Mutating a minibinder against the cupin protein WbuC

A tyrosine on a loop of the target lies where two helices of the starting binder and its tail all make contact. The target is WbuC, a cupin fold metalloprotein from Pseudomonadota, and the binder has 82 residues. All structures and binding outcomes here come from computation, not from measurement.

Target sequence: MRVIEASELAELSARAAQLPRRRLNLNLHGEPADPVQRMVIAFEPDTYIRAHRHPAQFETFILLQGRCSLLTFAEDGAVERRIELADDATRVVEIPAGTWHSLVSGAPGTQVVEVKPGPYQPTTEADFAAWAPPEGHAAAAACRDWIRGCRIGERFNFQG

Starting binder: MSLLEKMRERYRMVIELAEAAEMSEEELREVLEEVVEEHGLDPAYAEKVLEGEEGITEPDEEADRFRRLVGNKLQQEVLNDL

Predicted structure:
């Protein structure tokens, strides 16, 4: 039996906020090869999550604390859905395998639980959205800010 | 799967994760040594990963624990899009 105390979750967010990527996972599964992946993801308002897909894996997101937006995109990069996760709104969302998506935090210390089939599969370049700048690119902050404010049908203009 | 094939597979996931993260051998060594130090493990486990399996050994729970800890450290701290 594994019990995650409130202090451990607080430390996860504190550590995430001190990392260059502004995010950190706490794996509940024993290893990356585990057939059921389950983790707590801590991320900050300035965290950039490059739009991507998992061709063979669905993902369930459950808001633990804070608030965030889940966005889905068409193949051409147009925003299809925008789901706001918050205590007084939607708390749980599941996306099918192959869905182009990103998330953006709306509050410091935001945490979600993610569940998906395993084993862990690193995302390859083909499964990152071509219109989304790579992590660390000069345009990444602009893309994150666009993801925060974008509306259905809009596209991000990234030229490389 | 034979015992020998299982032992060679034991570290394959760690190597695949390190390759996906585009880690140098030096960067991977640093992660392995951190896990050894953080958990009070035998330093020889880090060397086994870097050199690959050199032989057949009996099942070893501590070596399996080391492999799991390294795999999770790479997934949690180095790789993204989880």

That tyrosine is the target's Tyr120. The binder's first helix lies against it and the target's Pro32 and Pro122, while the fourth helix runs past the target's Asn25 and Asn27 and ends in a short tail. Each mutant is built from the best design so far and compared with it. Mutations always refer to the binder.

What does N80R do to a tail asparagine that only grazes the target's Arg21, Arg23 and Tyr120?

Prediction: affinity stays about the same, so the starting design is kept. The arginine rests against the target's Phe128, but any benefit may be offset by bringing a positive charge near the target's arginines.

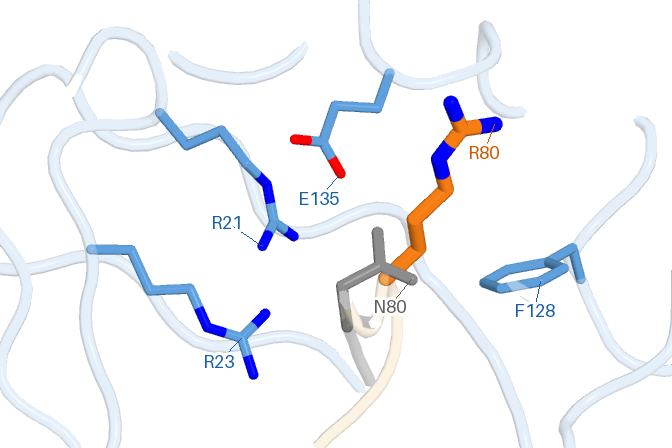
N80R with the target's Arg21, Arg23, Phe128 and Glu135; close-ups show old side chains in gray, new ones in orange and target residues in blue. Only one of the repeated predictions is pictured each time, with dashes for its possible hydrogen bonds; the text follows the consensus of the predictions, so the two can differ.

What happens with L17E/R68Q/N72P/Q75N? In the first helix, Leu17 contacts the target's Pro32, Tyr120 and Pro122. In the fourth, Arg68 touches the target's Glu31, while Asn72 and Gln75 hydrogen-bond to the target's Asn27 and residues nearby.

Prediction: affinity falls sharply, and the binder cannot be placed reliably. A charge on a nonpolar patch and a proline within a helix are both plausible causes, but their effects cannot be separated.

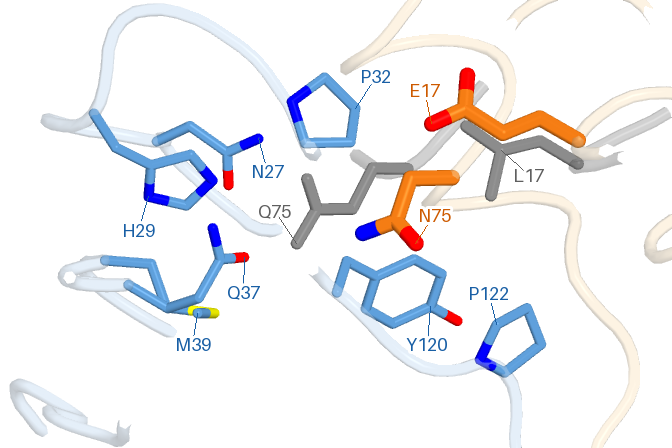
Q75N and L17E overlaid on the earlier pose, with the target's Asn27, His29, Pro32, Gln37, Tyr120 and Pro122.

How does N72L fare, given that Asn72 hydrogen-bonds to the target's Asn27 and to the backbone of its His29 and Gly30?

Prediction: there is little change in affinity, and Asn72 stays. Leucine lies along the target's Asn27, Gly30, Glu31 and Pro32, while the binder's Gln75 and Gln76 lose hydrogen bonds to that asparagine. The new packing seems to make up for the lost polar contacts.

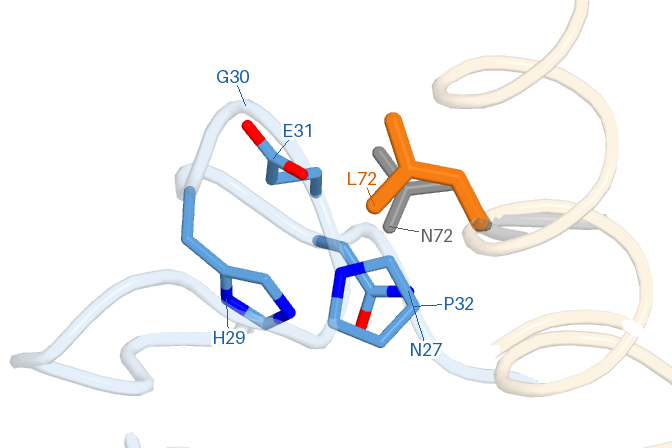
N72L beside the target's Asn27, His29, Gly30, Glu31 and Pro32.

What about Q75F/N80K/D81V/L82F? Gln75 hydrogen-bonds to the target's Asn27, His29 and Gln37. In the tail, Asp81 forms a salt bridge with the target's Arg23, while Asn80 and Leu82 make only glancing contact.

Prediction: affinity drops steeply, with no dependable bound structure. Phenylalanine cannot make the hydrogen bonds of Gln75, nor valine the salt bridge of Asp81, though no single mutation can be blamed.

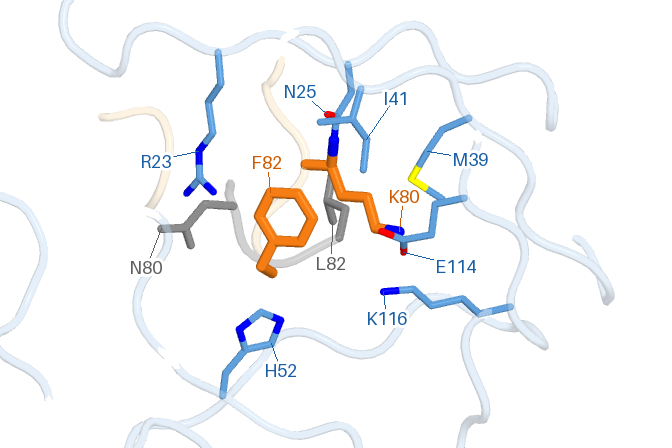
L82F and N80K with the target's Arg23, Asn25, Met39, Ile41 and His52.

What follows from R68T, which shortens a fourth-helix side chain resting on the target's Glu31?

Prediction: affinity holds roughly level, and the mutation is not adopted. Threonine just brushes the target's Gly30 and Glu31, suggesting that the arginine's contact contributes little.

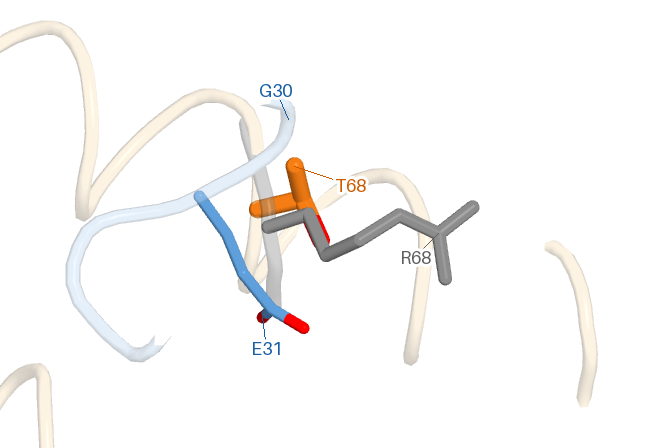
R68T near the target's Gly30 and Glu31.

What does Q75N do alone? Gln75 lies against the target's Tyr120 as well as bonding to its Asn27, His29 and Gln37.

Prediction: affinity falls. Asparagine keeps contact with the target's Asn27 and Tyr120 but loses the bonds to His29 and Gln37. It offers the same amide on a side chain one carbon shorter, so the likely problem is reach.

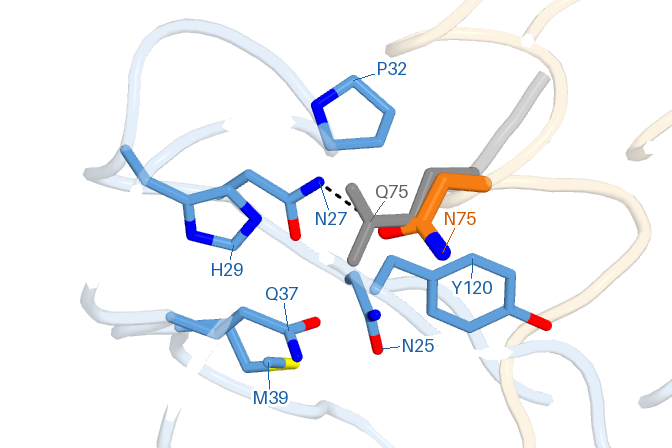
Q75N among the target's Asn27, His29, Gln37 and Tyr120.

And Q75W, which puts a large aromatic side chain in place of that hydrogen-bonding glutamine?

Prediction: a large fall in affinity, with the binder's position left uncertain. Tryptophan is probably too bulky for this spot, and it cannot both donate and accept hydrogen bonds as an amide does.

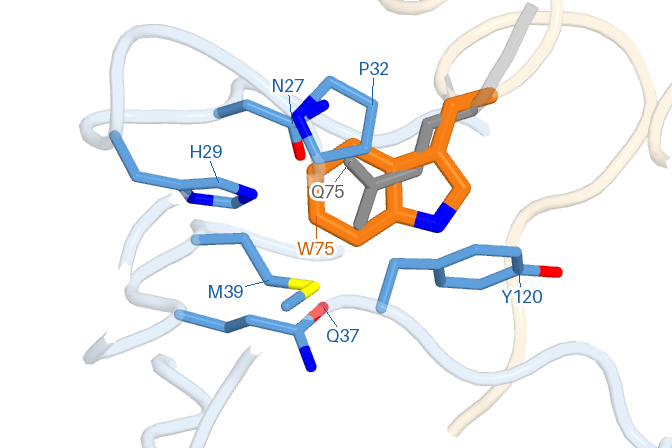
Q75W with the target's Asn27, His29, Pro32, Gln37 and Tyr120.

How does Q75R/L79V turn out? It replaces the same glutamine along with Leu79, a tail residue that leans on the target's Tyr120.

Prediction: affinity falls a long way, and no trustworthy pose emerges. Arginine may be too long for the glutamine's partners, and valine may fall short of the tyrosine. Either could contribute, and the starting design remains the best so far.

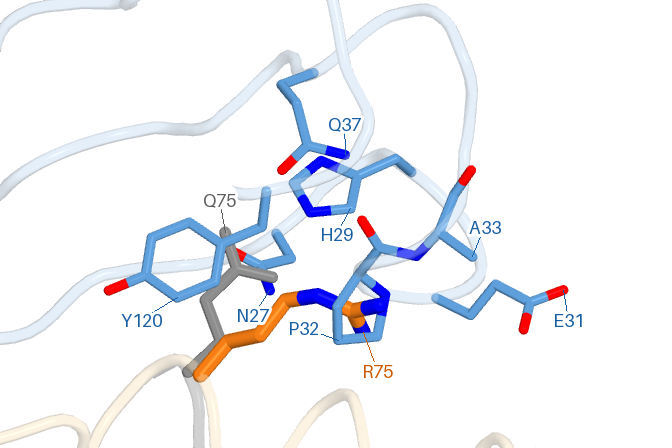
Q75R overlaid on the earlier pose, with the target's Asn27, His29, Gln37 and Tyr120.

What comes of L82I at the binder's last residue, where leucine skims the target's Ile41, His54, Glu59, Glu114 and Lys116?

Prediction: affinity is essentially unchanged, so Leu82 stays. Isoleucine settles against the target's Arg23, Ile41, Ile49 and Phe61, and its backbone hydrogen-bonds to the target's His52 and His54. These added contacts do not explain the flat result.

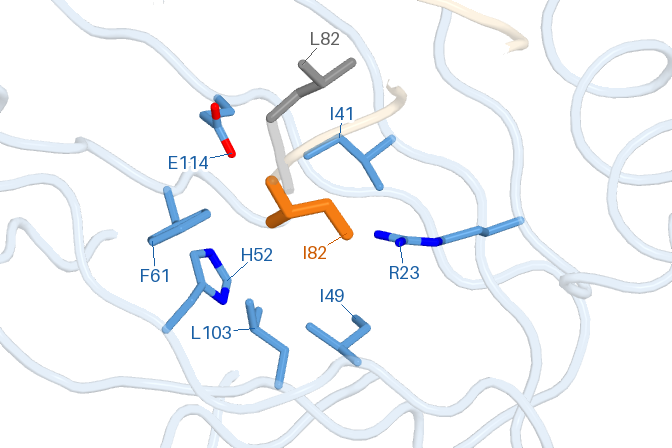
L82I with the target's Arg23, Ile41, Ile49, His52 and Phe61.

What if an amide becomes an acid and an acid an amide, as in Q76E/D81N? Gln76, in the fourth helix, lies against the target's Asn25 and Asn27 and bonds to the latter's backbone. Asp81 pairs with the target's Arg23 and touches its His52 and Phe128.

Prediction: affinity rises, and both mutations are carried forward. Glu76 keeps the old contacts and adds a backbone hydrogen bond with the target's Asn25. Asn81 gives up the salt bridge and sits loosely near the target's Glu59 and Glu114. A neutral residue may be more comfortable beside those acids, but neither mutation is tested alone.

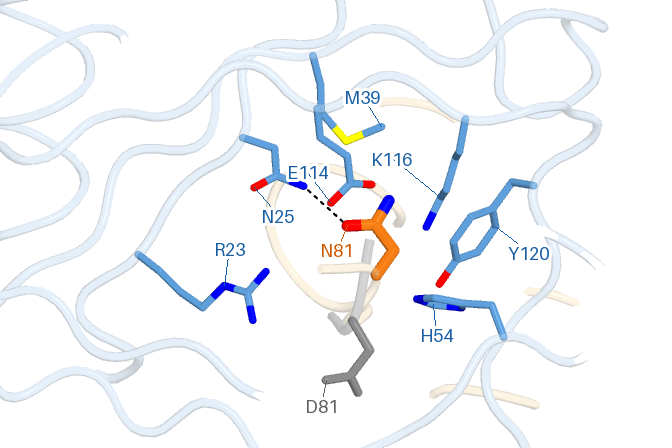
D81N with the target's Arg23, Asn25, His54, Glu114 and Lys116.

What is the effect of E77R? Glu77, in the fourth helix, forms a salt bridge with the target's Arg15 and touches its Leu24.

Prediction: affinity falls heavily, and Glu77 is kept. The salt bridge disappears, and the arginine makes only faint contact with the target's Arg21 and Leu24. Attraction has probably turned into repulsion on this positively charged part of the target.

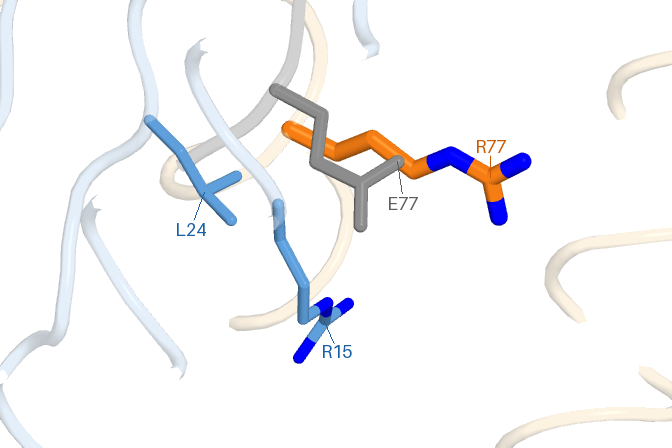
E77R with the target's Arg15 and Leu24.

Does N80Q make a difference? In the best design so far, Asn80 hydrogen-bonds to the target's Arg23.

Prediction: affinity hardly moves, and the mutation is set aside. Glutamine reaches the target's Asn25 and Met39 and bonds to its Glu114, while its backbone bonds to the target's Arg21 and Arg23. As with N80R, a flexible tail may simply be trading one arrangement for a comparable one.

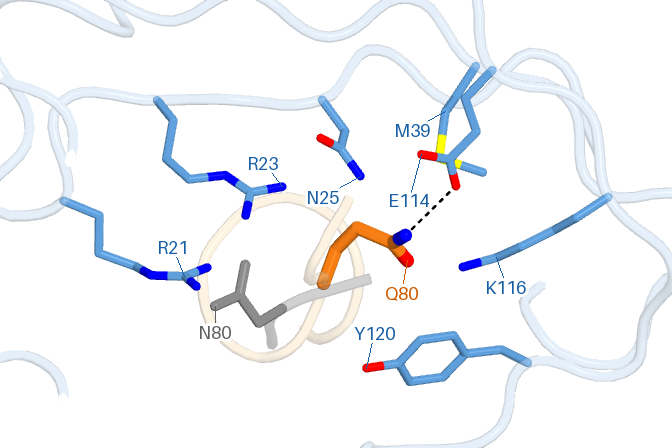
N80Q with the target's Arg21, Arg23, Asn25, Met39 and Glu114.

What happens with I56V/V78F/N80D/L82F? Ile56 is in a loop without lasting target contact. The backbone of Val78, at the end of the fourth helix, bonds to the target's Arg21, and Asn80 bonds to its Arg23. Leu82 now sits against the target's Ile41, Ile49, Phe61 and Leu103.

Prediction: affinity rises, and this mutant becomes the best design so far. Asp80 forms a salt bridge with the target's Arg21, despite the like charge of the target's Glu135 nearby. Phe82 nestles against the target's Arg23, Ile41, Phe43, Ile49 and Leu103, whereas Phe78 scarcely meets the target and Val56 has no stable contact. The salt bridge and aromatic packing are plausible sources of the gain, though neither is isolated.

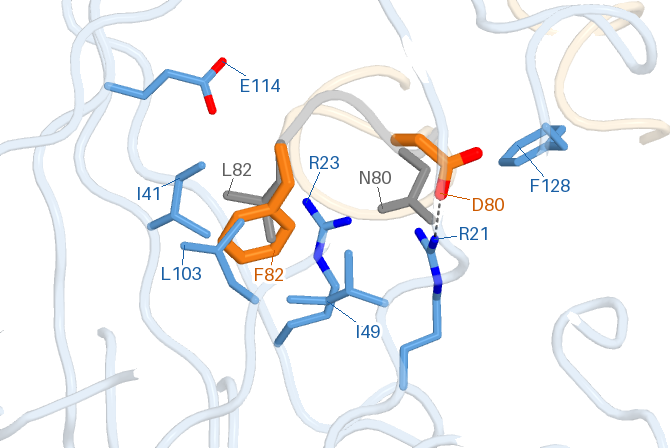
L82F and N80D with the target's Arg21, Arg23, Ile41, Ile49 and Leu103.

How does R67L/Q75E/E76Q/F82L compare? Arg67, in the fourth helix, pairs with the target's Glu31, and Gln75 bonds to its Asn27, His29 and Gln37. Glu76 lies along the target's Asn25 and Asn27, and Phe82 occupies the nonpolar pocket.

Prediction: affinity falls steeply, so none of these is kept. Leu67 loses touch with the target, although the binder's Arg10 takes over the salt bridge. Glu75 and Gln76 keep the same hydrogen-bond partners, and Leu82 stays in the pocket. The contacts hardly explain so large a loss; the cost of enclosing a charge at position 75 is one possibility, along with undoing two earlier mutations.

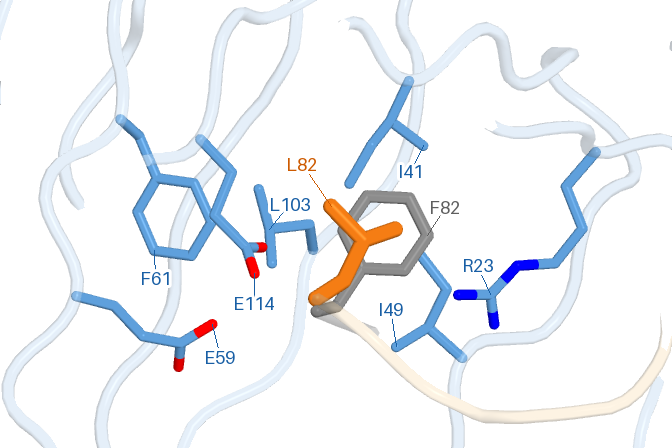
F82L with the target's Arg23, Ile41, Ile49, Phe61 and Leu103.

What does Y11V do at a first-helix position with no persistent target contact?

Prediction: affinity rises, and the mutation is kept. Valine has no lasting contact either, but the neighboring Arg10 replaces Arg67 as the partner of the target's Glu31. That swap also appears in mutants with lower predicted affinity, so it does not account for the gain. An indirect effect on how the helix sits is possible.

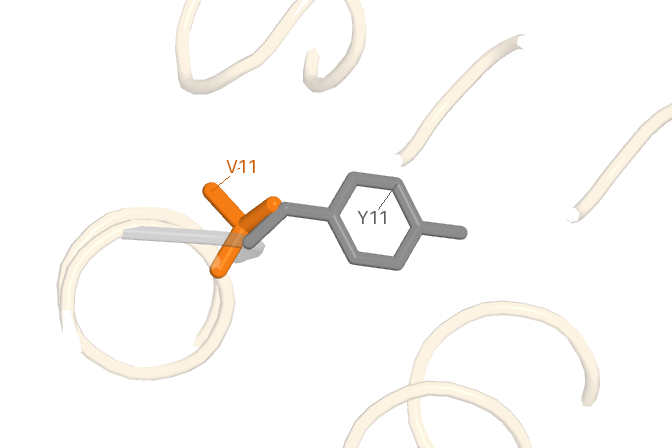
Y11V, with no target residue close enough to be drawn.

The best design overall carries Y11V/I56V/Q76E/V78F/N80D/D81N/L82F. Its predicted affinity is far above that of the start, and its interface is modelled with confidence.

Final binder: MSLLEKMRERVRMVIELAEAAEMSEEELREVLEEVVEEHGLDPAYAEKVLEGEEGVTEPDEEADRFRRLVGNKLQEEFLDNF

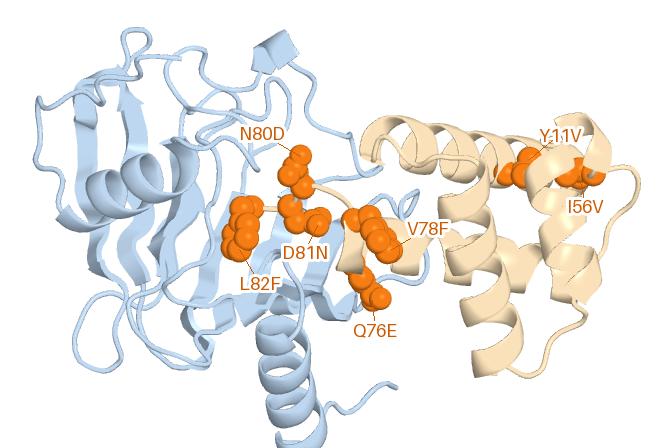
The whole final complex, with the target in pale blue, the binder in pale orange and side chains that differ from the start as orange spheres.

For this target, the predictions favor a glutamine at binder position 75, long enough to reach the target's Asn27, His29 and Gln37, and an acid at position 77 facing the target's Arg15. They disfavor shortening or enlarging the first and reversing the charge of the second. Every mutant that puts a charge at position 75 also has lower predicted affinity, though always alongside other mutations.

The favored design keeps the nonpolar Met13, Leu17, Ala20 and Leu79 over the target's Pro32, Tyr120 and Pro122, and an arginine beside the target's Glu31. With support only from combined mutations, the predictions also favor Glu76 along the target's Asn25 and Asn27, an acid at position 80 for its Arg21, a neutral amide at 81, and an aromatic ring at 82 in the pocket lined by its Ile41, Phe43, Ile49 and Leu103. Binder positions 68 and 72 appear more forgiving, although a helix-breaking proline at 72 is probably best avoided.